Designing an antibody against a peptidase inhibitor I78 family protein

The target is a peptidase inhibitor I78 family protein from Xanthomonadaceae, and the binder is an antibody Fv with a heavy chain (HC) and a light chain (LC).

Target sequence: MLSGCISSVGPRVSGSGRCSDESLHWAVGQPANEENMRRISRESGAGLVNPIGPDRSVQKDHRDDRLRVFIDANNVIQAARCE

Starting design: VH: EVQLQQSGPELVKPGASVKMSCKASGYTSNDNEMHWVKQKPGQGLEWIGYIDPDTDRIKYNEKFKGKATLTSDKSSSTAYMELSSLTSEDSAVYYCARGFAFDYWGQGTLVTVSA VL: DIVMTQSPATLSVTPGDRVSLSCRASQSVGKALHWYRQKSHESPRLLIKYATISASGIPSRFSGSGSGSDFTLSINSVEPEDVGVYYCQNTYKETATFGSGTKLEIK

In silico complex, binder last:
Amino acid sequence: MLSGCISSVGPRVSGSGRCSDESLHWAVGQPANEENMRRISRESGAGLVNPIGPDRSVQKDHRDDRLRVFIDANNVIQAARCE
Amino acid sequence: EVQLQQSGPELVKPGASVKMSCKASGYTSNDNEMHWVKQKPGQGLEWIGYIDPDTDRIKYNEKFKGKATLTSDKSSSTAYMELSSLTSEDSAVYYCARGFAFDYWGQGTLVTVSA
Amino acid sequence: DIVMTQSPATLSVTPGDRVSLSCRASQSVGKALHWYRQKSHESPRLLIKYATISASGIPSRFSGSGSGSDFTLSINSVEPEDVGVYYCQNTYKETATFGSGTKLEIK
């Protein structure tokens, strides 16, 4: 586990691993299952994917390489954001 | 459960500005973004924009850029909307709504712009 | 911009009727489609989110179906308290657009 991220590890990218969320709109309303999370990670190009559950808040920080995936209590993807 | 309490009605003159508030109480979660919605009397709903108090992410409906300004104060769990350069077209009820699917709604703030 | 078209504009029914309300998006919104009811002089209330998922505390007579661009809200046995205006809304691409609403009336 060389990346330090275990959940929904994204594809390795050369260079920055810069996150893009412009192609992820399809994910909203879909189940946060392994297939969808892997696809989101791959399509984002992110070096870090951080799933955010219903009982967690996020910190006011920013990373160009991070995708936050917001998931509700029904295991439904609510948003996927590079932030 | 989440409750949203909005500030009271405003009677304002054309050309002025008004700032209204929306205070959240109760349980909070990862879907803390606060949306604002306009409803003119007898008409439908029109989305203004949102602010996420956790990240300060903001998005506006293009129609309301320059008209509405969204801010928040996380320490008081309060979101604010300021409307500038008011005209009679701005007379409406303004709702705040919380969550990605607008899960919870405030009671509305009536703004009346007197001619 | 995504245009949300609701039909019919007004629906007059008898309590106990099964009704369906239509919402059509001008382009696909996936499952980022939600339904609200607004009773007279009240705030909207979320009924169905992500096309098919009931919001907390919503009676089982309400159900949603569809994905992409064609959506339906069904009420399998209308009650007098269901009078109001029903709005669909998409949240696709982090924006939101409401339909014009369907007014539900009791005969």

The site centres on strands carrying Phe70, Gln78, Ala79 and Arg81, flanked by the loop from Gly53 to Lys60 and by a helix and loop from His25 to Gln30. Binder residues are marked HC or LC, and unmarked residues belong to the target. Numbering is sequential along each chain. All structures and binding changes here are computed predictions, with no measurement behind them. Each design mutates the baseline, the best design so far.

1. Problem: HC Phe100 rests against Phe70, Gln78 and Ala79, HC Asp56 pairs with Lys60, HC Thr55 grazes the target, and LC Lys31 touches Gly29. What does HC T55K + D56E + F100Q + LC K31V do? Solution: It is expected to hurt greatly, and no reliable pose emerges. Losing the aromatic ring is a plausible cause, but any of the four mutations could contribute.

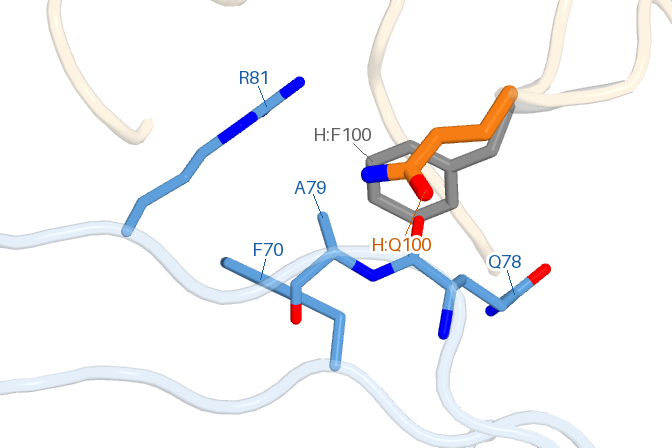
HC F100Q overlaid on the baseline pose near Phe70, Gln78 and Ala79, with the old side chain gray, the new orange and the target blue. Only one of the repeated predictions is pictured each time, with dashes for its possible hydrogen bonds; only those that persist from model to model count as bonds in the text.

2. Problem: HC Asn30 hydrogen-bonds to the backbone of Ile52, Gly53 and Ile71, while LC Gly30 has no lasting contact. How does HC N30R + LC G30Y fare? Solution: The pair is expected to help and becomes the baseline. HC Arg30 lies along Arg56, Ser57 and Phe70, keeping a backbone bond to Pro54, and LC Tyr30 reaches Trp26. The added packing may outweigh the lost hydrogen bonds.

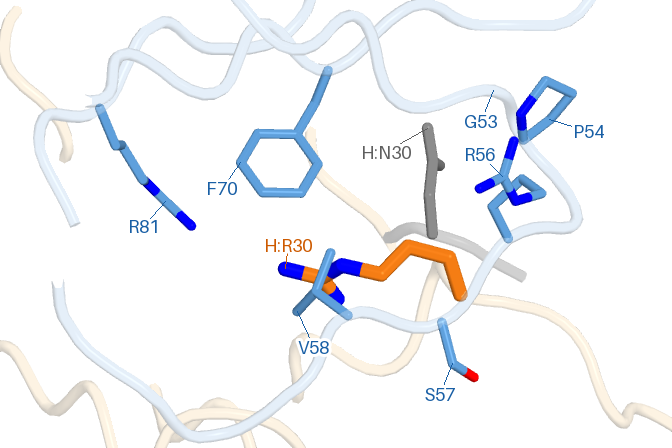
HC N30R beside Pro54, Arg56, Ser57 and Phe70.

3. Problem: HC Tyr50 hydrogen-bonds to Arg81, and LC Tyr30 leans on Trp26. What follows from HC Y50E + LC Y30S? Solution: This is expected to hurt. HC Glu50 forms a salt bridge with Arg81 and LC Ser30 bonds to Trp26 and Gln30, but the binder shifts and HC Arg57 loses Glu83. New polar contacts apparently do not repay those losses.

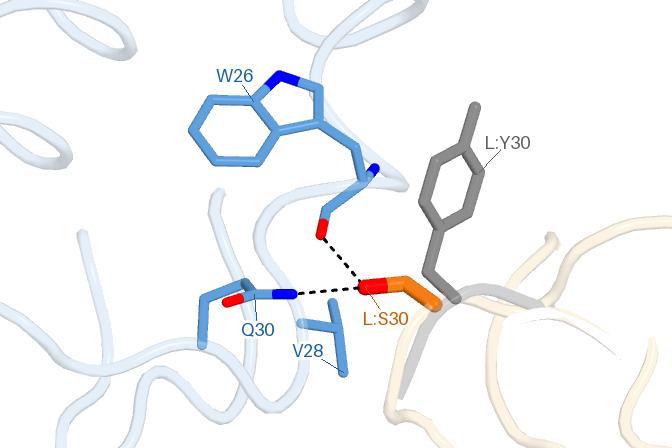
LC Y30S with Trp26, Val28 and Gln30.

4. Problem: HC Phe100 covers the Phe70 patch, LC Ala32 brushes Val28, LC Ile53 meets Val76, and LC Tyr92 meets His25. What about HC F100N + LC A32G + I53V + Y92L? Solution: These mutations are expected to hurt badly, leaving the binder's placement uncertain. All four shrink a side chain, so lost packing is a likely reason.

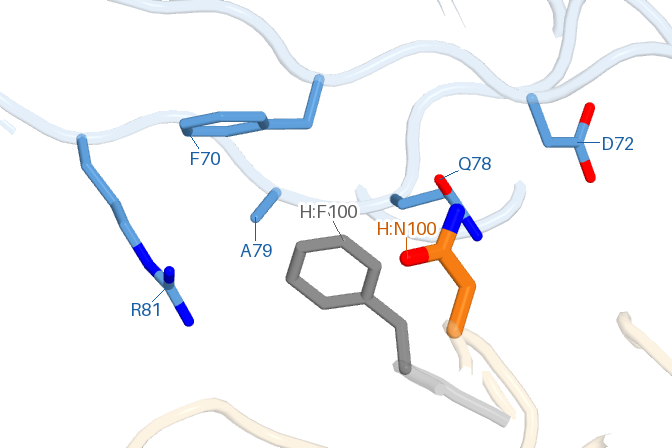
HC F100N overlaid on the baseline pose near Phe70, Gln78 and Ala79.

5. Problem: LC Tyr50 spans Val28, Gly29, Val76 and Gln78, HC Arg30 lines the Arg56 loop, and HC Thr55 and LC Ala32 make glancing contacts. Where does HC R30N + T55E + LC A32R + Y50R lead? Solution: The set is expected to hurt severely. No dependable pose is found, but two arginines probably suit the nonpolar surface around Val28 poorly.

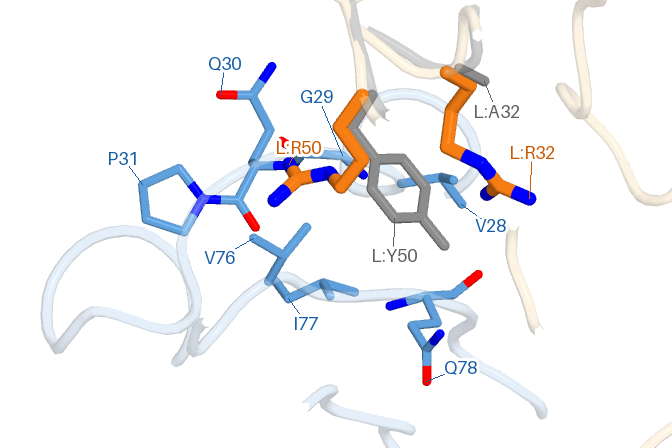
LC Y50R + A32R overlaid on the baseline pose near Val28, Gly29 and Val76.

6. Problem: HC Phe100 sits against Phe70, and LC Glu94 pairs with Arg81. What is the effect of HC F100N + LC E94R? Solution: Together they are expected to hurt greatly, with no trustworthy pose. Removing the ring and placing a positive charge by Arg81 could each be responsible.

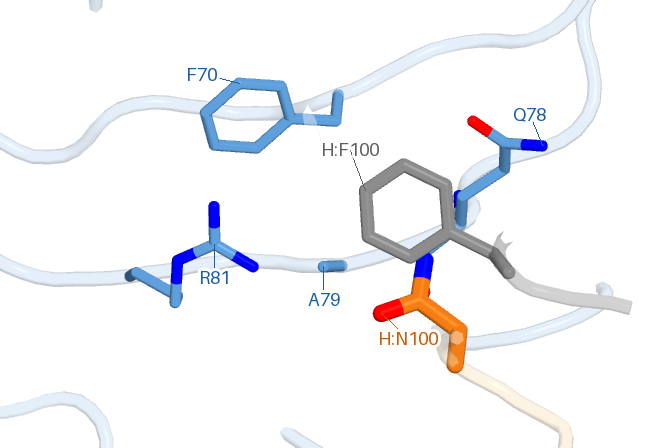
HC F100N with Phe70, Gln78, Ala79 and Arg81.

7. Problem: HC Asp54 touches Val58, HC Asp56 pairs with Lys60, LC Tyr30 meets Trp26, and LC Tyr50 covers the Val28 patch. How does HC D54S + D56N + LC Y30Q + Y50K compare? Solution: It is expected to hurt a great deal. The pose is unresolved, though giving up two aromatic contacts and a salt bridge could explain the result.

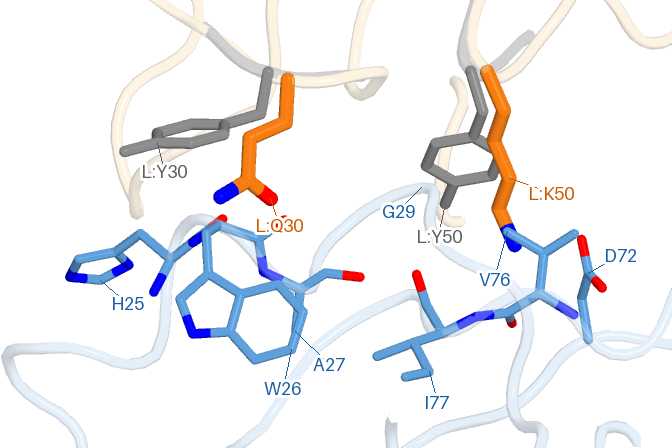
LC Y50K + Y30Q overlaid on the baseline pose near Trp26, Gly29 and Val76.

8. Problem: HC Arg30 lines the Arg56 loop, HC Glu33 pairs with Arg81, HC Asp54 touches Val58, and LC Tyr30 meets Trp26. What comes of HC R30S + E33N + D54N + LC Y30M? Solution: The design is expected to hurt sharply. Every new residue still contacts the target, although a hydrogen bond replaces the salt bridge and LC Lys31 leaves Gly29. These differences do not clearly explain so large a drop.

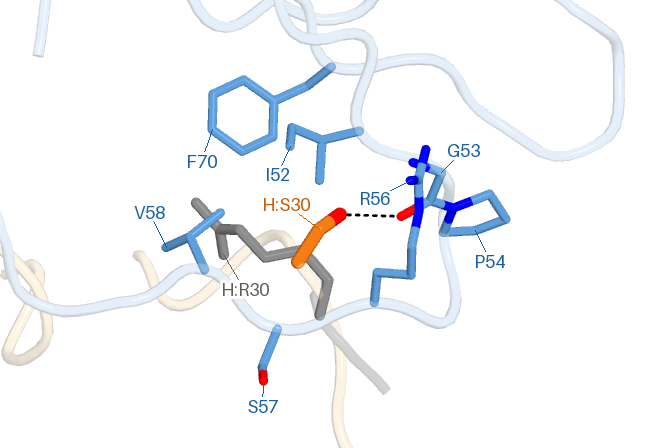
HC R30S with Gly53, Arg56 and Phe70.

9. Problem: With HC Arg30 on Arg56, Ser57 and Phe70, and HC Asp54 on Val58, what does HC R30N + D54N do? Solution: It is expected to make little difference, and the baseline stays. HC Asn30 recovers its backbone bonds, while HC Asn54 only skims Val58 and Lys60. This suggests LC Tyr30 mattered more in design 2, though the second mutation blurs the comparison.

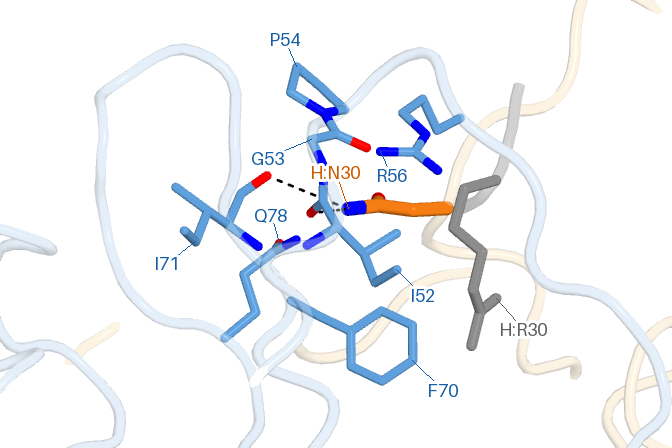
HC R30N with Ile52, Gly53, Pro54 and Ile71.

10. Problem: HC Ser29 grazes Pro54, HC Arg57 pairs with Glu83, HC Phe100 covers Phe70, and LC Tyr30 meets Trp26. How does HC S29N + R57Q + F100S + LC Y30V turn out? Solution: It is expected to hurt heavily, and no credible pose results. Every replacement of HC Phe100 so far has ended this way, always alongside other mutations.

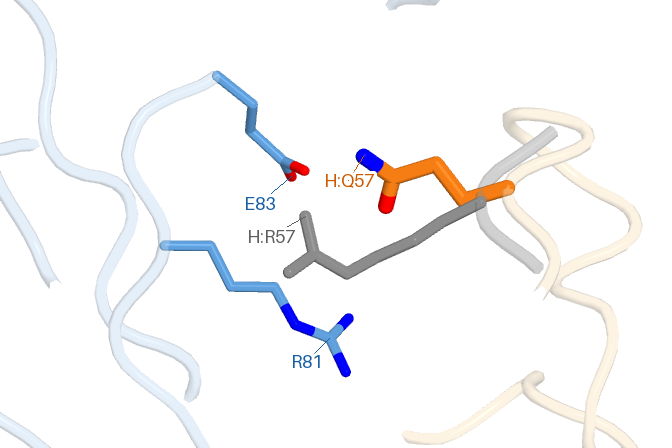
HC R57Q overlaid on the baseline pose near Arg81 and Glu83.

11. Problem: LC Lys31 lies against Gly29. What does LC K31N do alone? Solution: The mutation is expected to hurt. The asparagine only brushes Val28, Gly29 and Gln30, although LC Glu94 gains packing against Arg81. Lysine's long carbon chain probably covers this loop better than a short amide does.

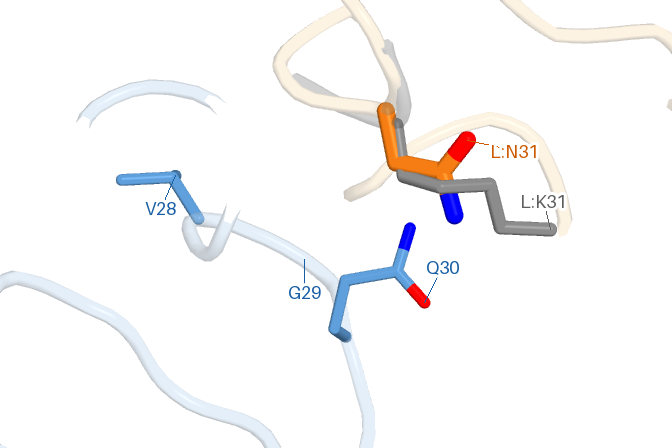
LC K31N with Val28, Gly29 and Gln30.

12. Problem: HC Glu33 and LC Glu94 both pair with Arg81, HC Asp31 grazes Pro54, and LC Thr95 has no stable contact. What about HC D31N + E33L + LC E94D + T95K? Solution: This combination is expected to help and is carried forward. LC Asp94 keeps its salt bridge, HC Leu33 just reaches Arg81, and the other two make no lasting contact. One acid may have been dispensable, since burying charge is costly, but the contacts leave the gain unexplained.

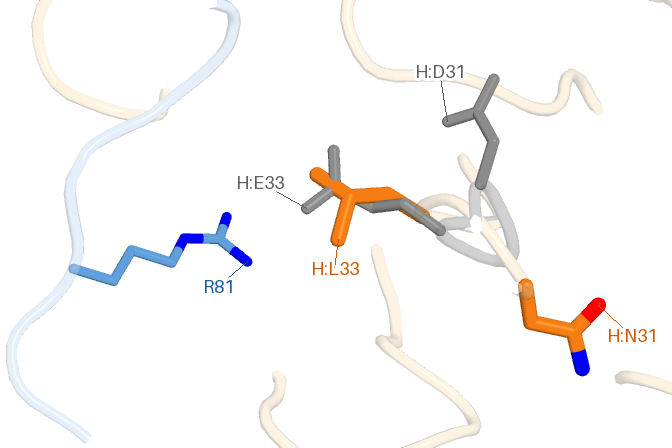
HC D31N + E33L near Arg81, with the earlier binder overlaid on this design's pose.

13. Problem: HC Arg57 pairs with Glu83, while LC Tyr30, LC Ala32 and LC Tyr92 touch Trp26, Val28 and His25 respectively. What follows from HC R57E + LC Y30N + A32S + Y92D? Solution: The changes are expected to hurt greatly, leaving no reliable pose. Repulsion from Glu83 and lost packing on the helix are both plausible causes.

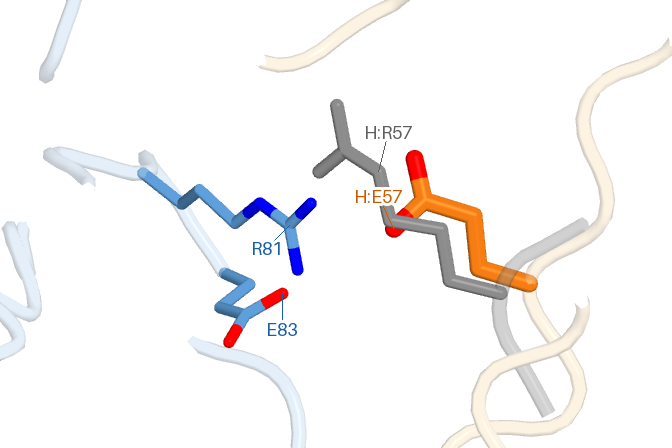
HC R57E overlaid on the baseline pose near Arg81 and Glu83.

14. Problem: HC Ala101 has no regular contact with the target. How does HC A101T fare? Solution: It is expected to help and joins the baseline. The threonine makes no lasting contact either, but LC Lys49 gains a hydrogen bond to Asn74, HC Arg30 regains its backbone bond to Pro54, and LC Ile53 loosens from Val76. The effect is probably indirect, perhaps through the seating of the loop bearing HC Phe100.

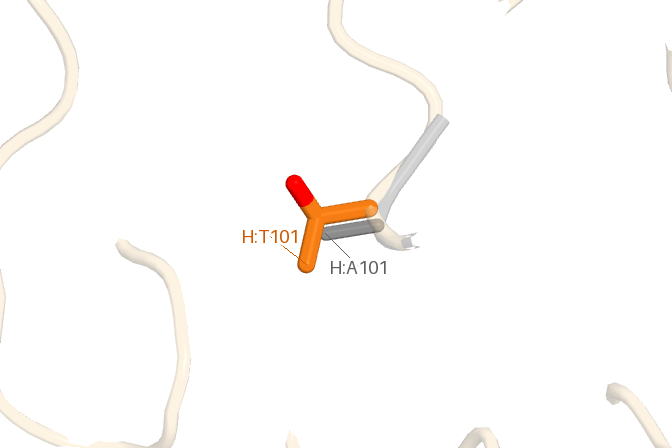
HC A101T, with no target residue near enough to draw.

15. Problem: HC Tyr27 hydrogen-bonds to Asp55. What happens when HC Y27F removes its hydroxyl? Solution: Predicted binding is about unchanged, so the baseline stands. The phenylalanine holds no contact, and HC Arg30 comes off Phe70. The hydrogen bond seems to be worth little, perhaps because water can replace it.

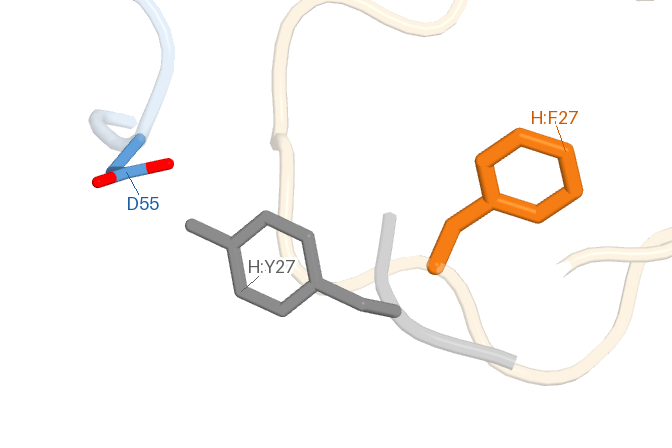
HC Y27F with Asp55.

16. Problem: HC Arg30 runs along Pro54 to Val58, HC Leu33 skims Arg81, HC Phe102 has no stable contact, and LC Lys93 touches His25. What does HC R30N + L33E + F102M + LC K93H bring? Solution: It is expected to hurt badly. HC Glu33 pairs with Arg81 and LC His93 bonds to His25, yet the binder moves, HC Asn30 hardly reaches the loop, and HC Tyr27 loses Asp55. Asparagine was tolerated earlier, so the shifted pose may be the real cost.

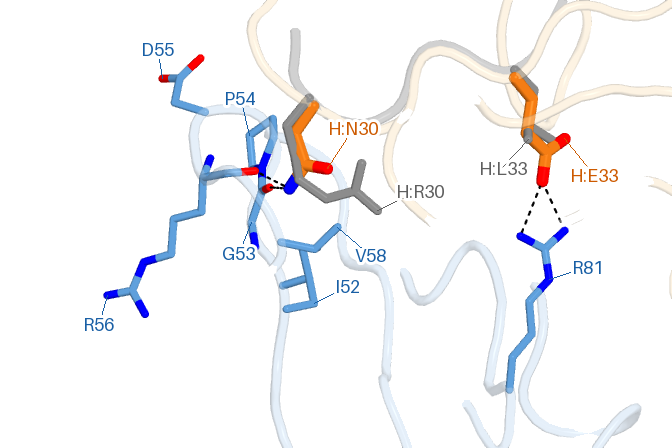
HC R30N + L33E with Pro54, Asp55, Arg56 and Arg81.

17. Problem: LC Lys49, a framework residue, pairs with Asp72 and hydrogen-bonds to Asn74. What is the effect of LC K49L? Solution: This single mutation is expected to hurt severely. Leucine merely grazes Asp72, the pose changes, and HC Arg30 loses its packing on Asp55. The charged amine probably anchors this edge of the interface.

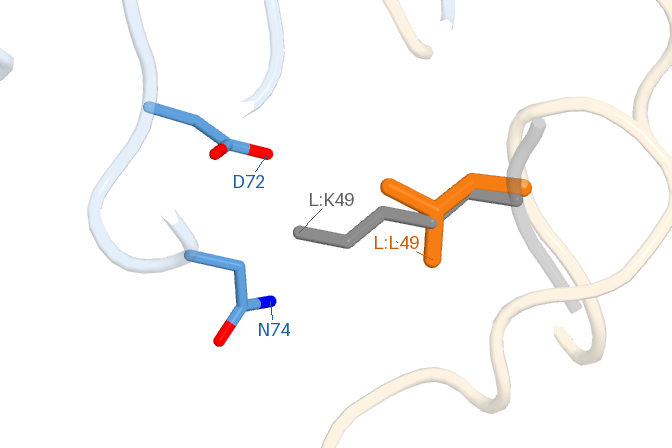
LC K49L with Asp72 and Asn74.

18. Problem: HC Asp54 touches Val58, HC Arg57 pairs with Glu83 beside Arg81, and HC Thr55 and LC Ile53 make faint contacts. How does HC D54Y + T55Q + R57E + LC I53T compare? Solution: The set is expected to hurt greatly. HC Glu57 pairs with Arg81 instead, the other three touch only lightly, HC Tyr27 loses Asp55, and HC Arg30 loses Asp55 and Arg56. A weaker hold on that loop may outweigh the new salt bridge.

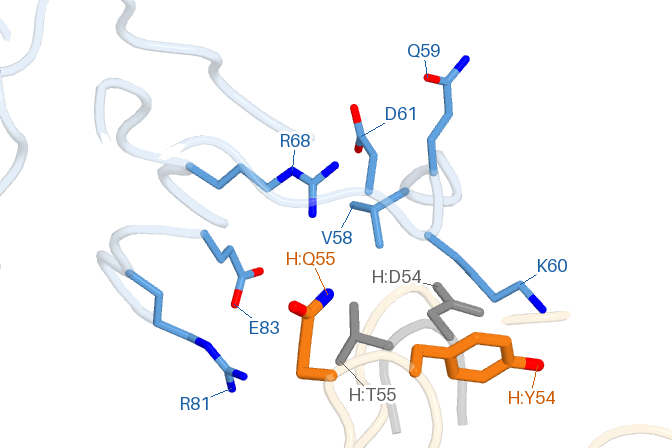
HC T55Q + D54Y with Val58, Lys60, Arg68 and Glu83.

The best design overall is design 14, which carries HC N30R + D31N + E33L + A101T + LC G30Y + E94D + T95K. It is predicted to bind far better than the start, and its interface is modelled with confidence.

Final design: VH: EVQLQQSGPELVKPGASVKMSCKASGYTSRNNLMHWVKQKPGQGLEWIGYIDPDTDRIKYNEKFKGKATLTSDKSSSTAYMELSSLTSEDSAVYYCARGFTFDYWGQGTLVTVSA VL: DIVMTQSPATLSVTPGDRVSLSCRASQSVYKALHWYRQKSHESPRLLIKYATISASGIPSRFSGSGSGSDFTLSINSVEPEDVGVYYCQNTYKDKATFGSGTKLEIK

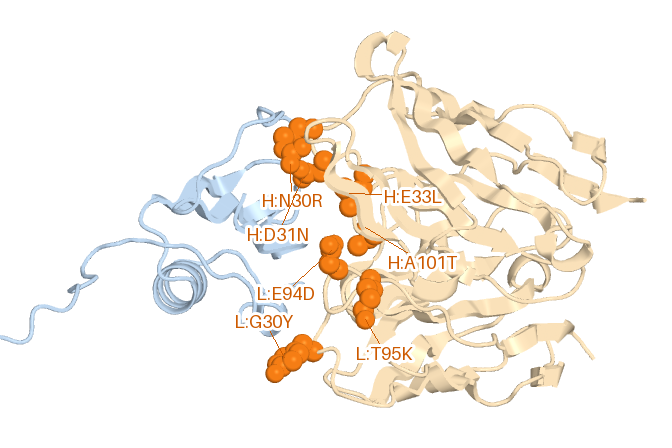
The final complex, with the target pale blue, the binder pale orange and side chains that differ from the start as orange spheres.

The predictions favor aromatic side chains on the target's nonpolar patches: HC Phe100 on Phe70 and Ala79, LC Tyr50 on Val28 and Val76, LC Tyr30 on Trp26, and LC Tyr92 on His25. That evidence comes from combined mutations. Single mutations give firmer support to LC Lys49 at Asp72 and Asn74, the long LC Lys31 over Gly29, and HC Thr101 away from direct contact.

Around Arg81, the favored arrangement has acids at HC 52 and LC 94 and a hydrogen bond from HC Tyr50, with no acid needed at HC 33. HC Asp56 and HC Arg57 complement Lys60 and Glu83, while HC 30 holds the Pro54 loop with arginine or, in some settings, asparagine. The predictions argue against swapping the central rings for small or charged residues, replacing LC Lys49 with a nonpolar side chain, and adding a salt bridge at the price of the surrounding fit.